A nanobody against an acidic site on a DUF6520 family protein

A surface that mixes carboxylates with exposed hydrocarbon poses two problems for a binder: the charges need polar partners to replace the water they lose, while their nonpolar neighbours need a close-fitting cover. The site considered here, a patch of strands and loops on a DUF6520 family protein from Elizabethkingia, was of this kind, and the binder was a nanobody. Every structure and every effect on binding described below was computed, not measured.

Target sequence: MILPAAIMLAAVGGAFATQMSKTTLILEDGAYFDSAVEECIKPSPEVKCQPDPTSTSCTWFDGTTTHNLKRYVNQTECGIQLFKPE

Starting nanobody: DVQLVESGGGLVQAGGSLRVSCAASGRTSSTRIMGWFRQAPGKEREFVAAIRWLSGRTYYADSVKGRFTISRDSAKNTVYLQMNSLKPEDTAVYYCAASEKADRRWIELPDFYDYWGQGTQVTVSS

Here is the predicted structure of the unmutated complex.
Amino acid sequence: MILPAAIMLAAVGGAFATQMSKTTLILEDGAYFDSAVEECIKPSPEVKCQPDPTSTSCTWFDGTTTHNLKRYVNQTECGIQLFKPE
Amino acid sequence: DVQLVESGGGLVQAGGSLRVSCAASGRTSSTRIMGWFRQAPGKEREFVAAIRWLSGRTYYADSVKGRFTISRDSAKNTVYLQMNSLKPEDTAVYYCAASEKADRRWIELPDFYDYWGQGTQVTVSS
Repeated sequence: MILPAAIMLAAVGGAFATQMSKTTLILEDGAYFDSAVEECIKPSPEVKCQPDPTSTSCTWFDGTTTHNLKRYVNQTECGIQLFKPE
Repeated sequence: DVQLVESGGGLVQAGGSLRVSCAASGRTSSTRIMGWFRQAPGKEREFVAAIRWLSGRTYYADSVKGRFTISRDSAKNTVYLQMNSLKPEDTAVYYCAASEKADRRWIELPDFYDYWGQGTQVTVSS
């Protein structure tokens, strides 16, 4: 005598539909500190940078000097170093 | 947004002096640079002077250096242009302008400025 067991599989597999890992690039406007005026300055036009480190620094050439761009914190403060996406 | 109202224009004799004022109101906390431009009849609007709001650093067109002084009163959100040794060539409508951008490479270009006043007439007679 065989006992039938009905097994209901609740398929949770729909939640495994591969969400391609979207690396959401969170880009922000880079800035540099100008010591002559003691201000944190965003170039115009803006240069987009990311806080997540890569092998490439976020840089900007002002016509004379190449600046490593940092996070804009406020008018008198630049923050962490920023990078270009790879 | 920012509203700009100029005042103090008028008629003055050559060699005389005049002070124009620009009162800023509205959402002014983001303003980085304020400036003065002028436009004579039949001419393009030209840069006169600018001031960095935070540091007070000033910039002048060559044609006005030594004669004009830009200044600000942070408590009144007001910018001034003191014009000395006036010449008939200084006759123009003077416009106040404000920018939320800080990159000084573009301060002489009208497109750098986000807000404009309606202007005040300065007339220098010979």

Residues were numbered sequentially along each chain, without an antibody numbering scheme. On the target, the acids D34, E38, E39 and D62 shared the site with nonpolar V37, I41 and W60 and polar S44 and Q75. The nanobody approached with all three binding loops, CDR1, CDR2 and CDR3. At each step, a script made one or more replacements in the best design so far, called the template, and the variant was compared with it.

The first step, R32N in CDR1, weakened the modelled interaction. The arginine had formed a salt bridge with target E39, hydrogen bonded to Y72 and the backbone of C40, and rested against Q75. Asparagine, shorter and neutral, made only a hydrogen bond to Q75, which apparently did not make up for that network.

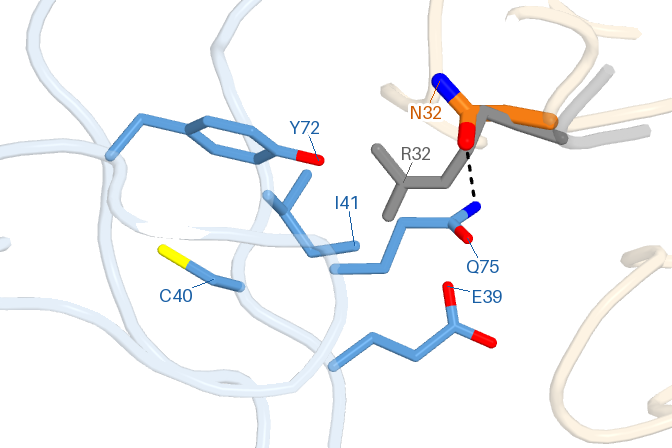
R32N near target E39, C40, Y72 and Q75, with the old side chain in gray, the new one in orange and target residues in blue. Each close-up shows one of several predicted models, with close polar atoms joined by dashes; a bond that most other predictions lack is treated as absent in the text.

R104P, in CDR3, came out behind the template in the prediction. The arginine had no stable contact with the target, yet the proline variant could not be placed reliably. Lost contacts therefore did not explain the result, although proline's restriction of the backbone may have played a part.

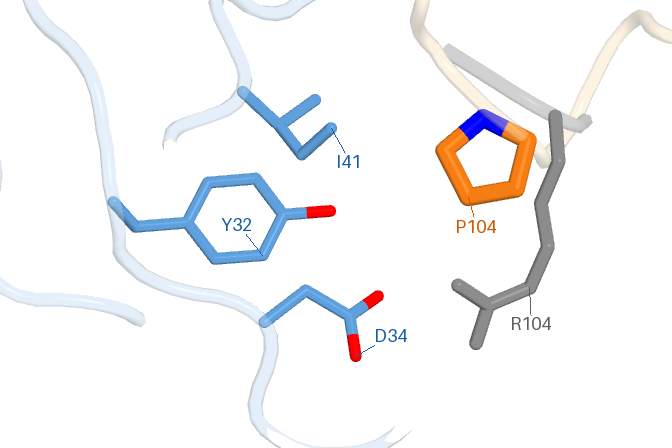
R104P beside target Y32, D34 and I41.

With L54V in CDR2, the modelled interaction became far weaker. Leucine had lain against target E39 and T76, whereas the valine variant had no dependable binding arrangement. Valine is shorter and branches closer to the backbone, so it may have withdrawn packing that this template relied on.

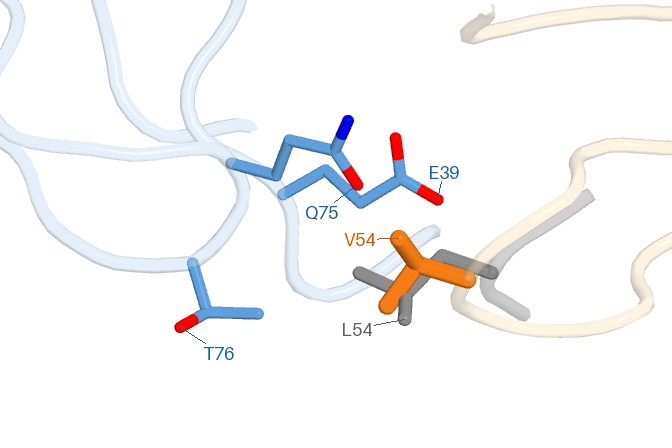
L54V with target E39, Q75 and T76.

The CDR3 replacement W106G was predicted to be very harmful. Tryptophan had covered target S44 and hydrogen bonded to its backbone, and with glycine the nanobody's placement became uncertain. Removing the large ring while making the loop more flexible could have cost both fit and shape.

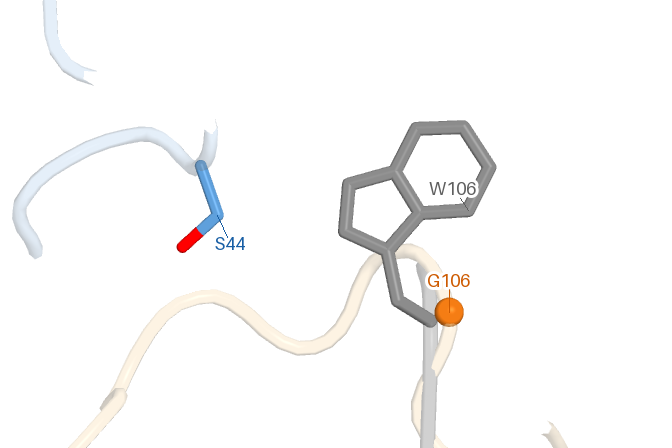
W106G at target S44, with the variant laid onto the earlier design's pose.

R57Y, in CDR2, strengthened the modelled interaction and was carried into a new template. Both side chains leaned on target V37, so no new partner accounted for the gain. A flat aromatic ring plausibly made a better cover for valine's methyl groups than a flexible, charged chain had.

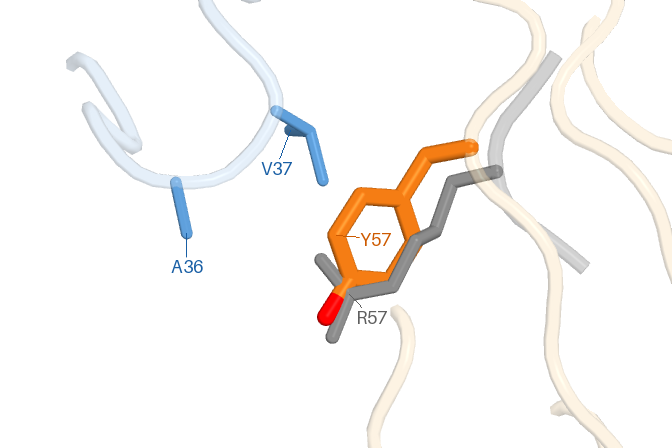
R57Y next to target A36 and V37.

R32N was then made in the template containing Y57, where it was predicted to be roughly neutral and was not adopted. Again the contacts with target E39, C40 and Y72 gave way to a hydrogen bond with Q75, and binder L54 also lost touch with target T76. The tyrosine may have made the interface less dependent on CDR1.

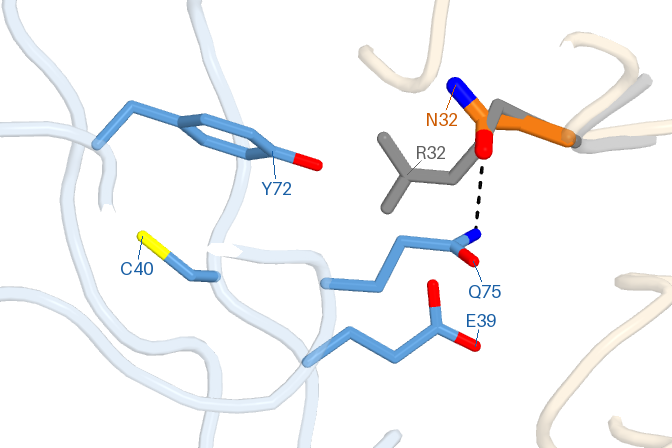
R32N among target E39, C40, Y72 and Q75.

L54V, repeated on this template, left the modelled interaction about unchanged, and leucine stayed. Here leucine reached target E39, Q75 and T76, while valine reached only Q75. The neighbouring binder residue S55 gained packing against E39, perhaps offsetting the loss. The cost of shortening this side chain evidently depended on the rest of the loop.

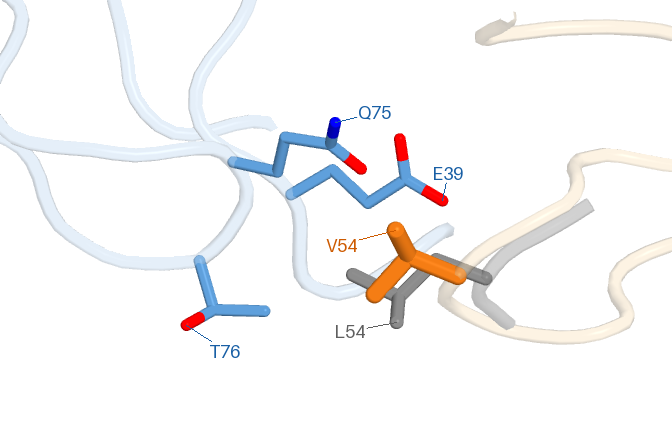
L54V alongside target E39, Q75 and T76.

R52N, also in CDR2, scored far below the template in the prediction. Arginine had packed against target V37 and E39 and formed a salt bridge with the latter, matching both the nonpolar and the acidic character of the site. Asparagine offered neither that reach nor that charge, a likely reason why no convincing complex emerged.

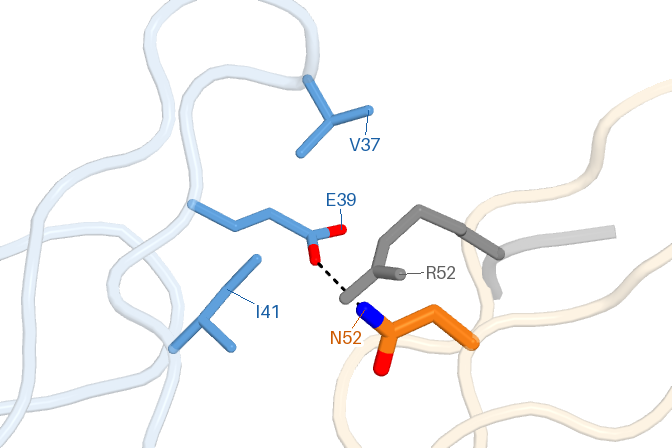
R52N with target V37, E39 and I41.

The next step, R105W in CDR3, greatly weakened the modelled interaction. Arginine had hydrogen bonded to the backbone of target S44 while lying against W60 and D62. The variant's position on the target was unresolved, but a rigid, neutral ring was probably a poor substitute for a slender cation beside an aromatic residue and an acid.

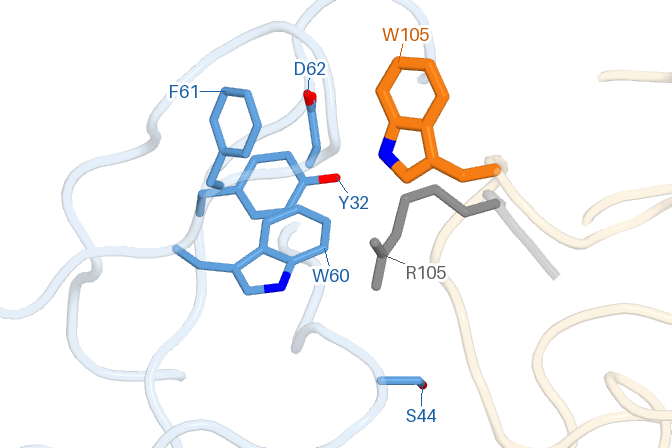
R105W near target S44, W60, F61 and D62.

R32G/L54F/R104L altered all three loops and came out far behind in the prediction. In the template, R32 had held its network around target E39, L54 had packed nearby, and R104 had by now formed a salt bridge with target D34. The variant gave no trustworthy arrangement. Removing two positive charges opposite an acidic surface may have hurt, but no single replacement could be blamed.

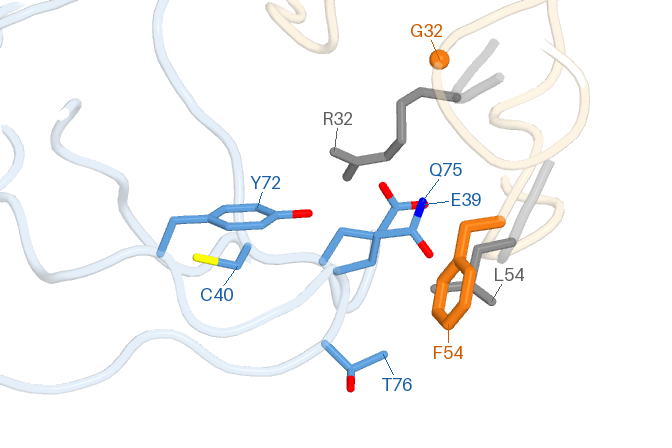
L54F and R32G with target E39, C40, Y72, Q75 and T76.

R105K was predicted to be harmful. Lysine kept the positive charge and the contact with target D62, but lost W60 and the hydrogen bond to S44. Elsewhere, binder D103 settled against target W60, and binder R52 stopped packing against target E39. Charge alone seemed insufficient at position 105, where arginine's flat guanidinium group could both pack and donate hydrogen bonds.

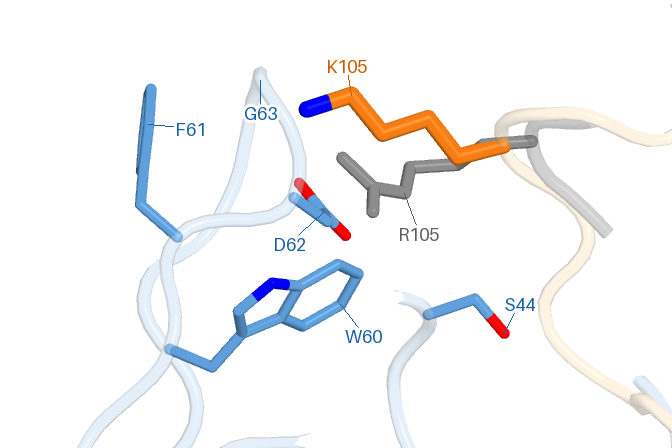
R105K beside target S44, W60 and D62.

The modelled interaction got weaker with R104T. The salt bridge to target D34 disappeared, and the short, neutral threonine found no lasting partner. Binder D103 gained contact with target W60, but this was apparently too little to compensate.

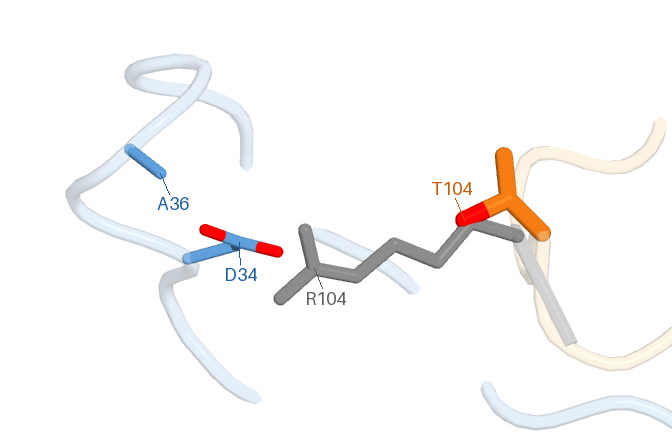
R104T near target D34 and A36.

S29L, in CDR1, came out about level in the prediction and was not kept. Serine had only grazed target Q75, and leucine did no more, although binder R52 lost its packing against target E39. Position 29 probably lay too near the rim for extra hydrocarbon to matter.

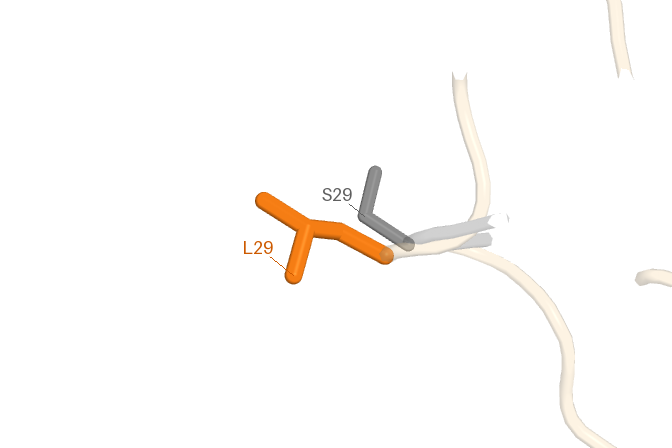
S29L, with no target residue close enough to be drawn.

R104P, now made in the presence of Y57, was predicted to be helpful and entered the template. It exchanged the salt bridge with target D34 for packing against I41. Threonine had lost the same bridge without finding a partner, which suggested that proline's nonpolar contact, or its stiffening of the loop, repaid the loss. That benefit depended on context, since the same replacement had set back the starting design.

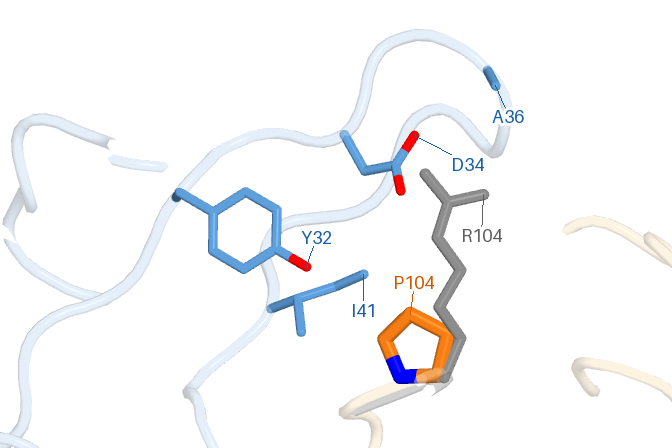
R104P among target Y32, D34, A36 and I41.

R32N/S55R/E100L came out ahead in the prediction, and all three replacements were carried forward. In CDR2, S55 had hydrogen bonded to and packed against target E39; R55 turned instead to E38, with a salt bridge, packing and a hydrogen bond to its backbone. Binder Y57 also gained a hydrogen bond to E38, while binder R52 lost its packing against E39. N32 again bonded only to target Q75, and position 100 in CDR3 had no persistent contact before or after. Engaging E38 and removing a negative charge were both plausible benefits, but their shares could not be separated.

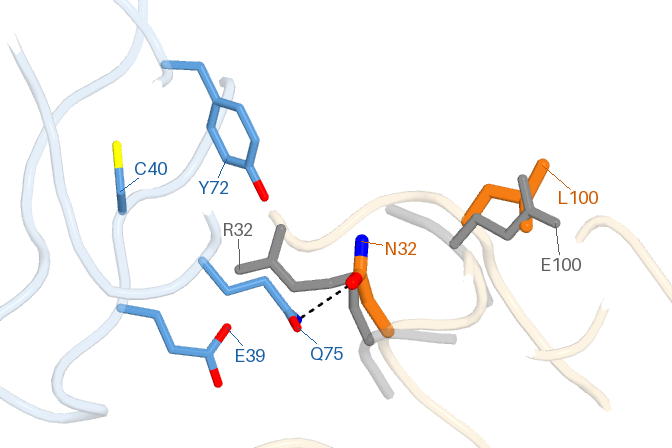
R32N and E100L, shown with target E39, C40, Y72 and Q75.

A102M, in CDR3, scored below this template in the prediction. Alanine had touched only target I41, and methionine extended to K42 and Y72 as well. However, target E38 lost its salt bridge with binder R55 and its hydrogen bond with binder Y57, and binder W106 no longer packed against target S44. The larger side chain may have gained local contact by shifting the rest of the interface.

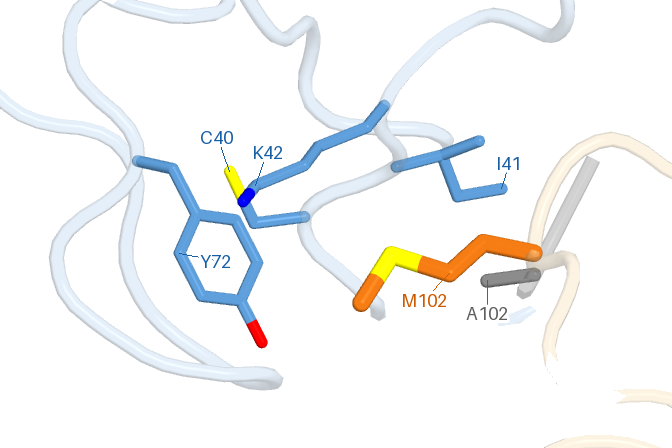
A102M against target C40, I41, K42 and Y72.

When R105K was tried on this template, the modelled interaction again weakened. Lysine lay against target D62 and this time hydrogen bonded to its backbone, but still gave up S44 and W60. A loss in two backgrounds supported the inference that arginine's shape mattered here.

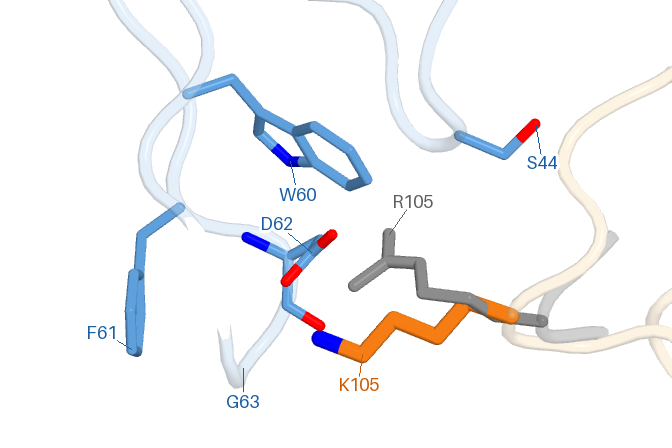
R105K with target S44, W60, F61, D62 and G63.

R55S/Y57R/P104R restored three starting residues and fell far behind in the prediction. It removed the side chains that had engaged target E38, V37 and I41, and the variant could not be positioned with confidence. Their individual costs were not separable, but N32 and L100 alone evidently did not sustain the improvement.

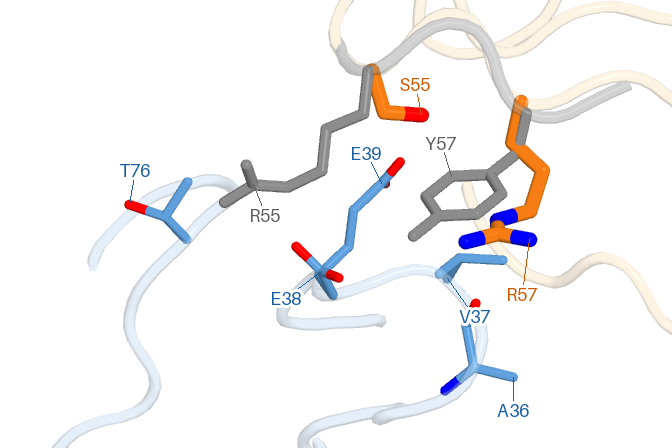
Y57R and R55S near target V37, E38 and E39, with the variant laid onto the earlier design's pose.

The best design overall therefore carried R32N/S55R/Y57 in place of R57, together with E100L/R104P. It scored far above the starting nanobody in the prediction, and its interface was modelled with confidence.

Final nanobody: DVQLVESGGGLVQAGGSLRVSCAASGRTSSTNIMGWFRQAPGKEREFVAAIRWLRGYTYYADSVKGRFTISRDSAKNTVYLQMNSLKPEDTAVYYCAASLKADPRWIELPDFYDYWGQGTQVTVSS

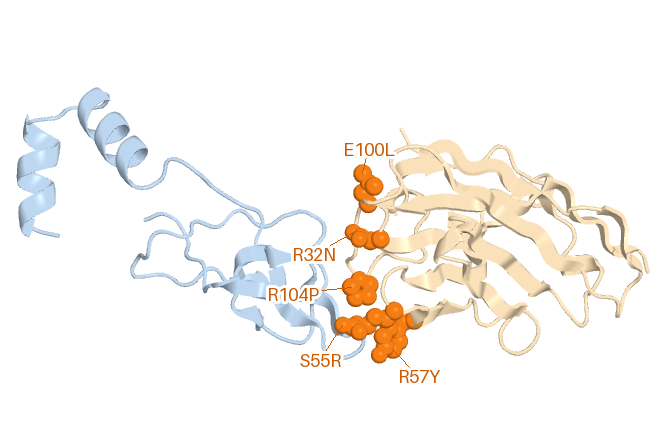
The whole final complex, with the target in pale blue, the binder in pale orange and the side chains that differ from the start as orange spheres.

Against this target, the predictions favored an interface carried mainly by CDR2 and CDR3. In CDR2, that meant long cations at 52 and 55 for target E39 and E38, a tyrosine at 57 to cover V37 and bond to E38, and leucine at 54, although valine was tolerated once Y57 was present. In CDR3, it meant compact nonpolar residues against target I41: alanine at 102 and, given Y57, proline at 104. Binder D103, R105 and W106 held the backbone of target S44, with R105 also spanning W60 and D62. CDR1 was more forgiving in the Y57 background, where asparagine sufficed at 32.

The predictions disfavored trading R52 for a short neutral residue, exchanging R105 for lysine or tryptophan, stripping the ring from W106, enlarging A102 to methionine, and placing threonine at 104. On the whole they rewarded arginines facing the acids and closely fitting rings over the nonpolar residues, with the value of several replacements depending on what was already in place.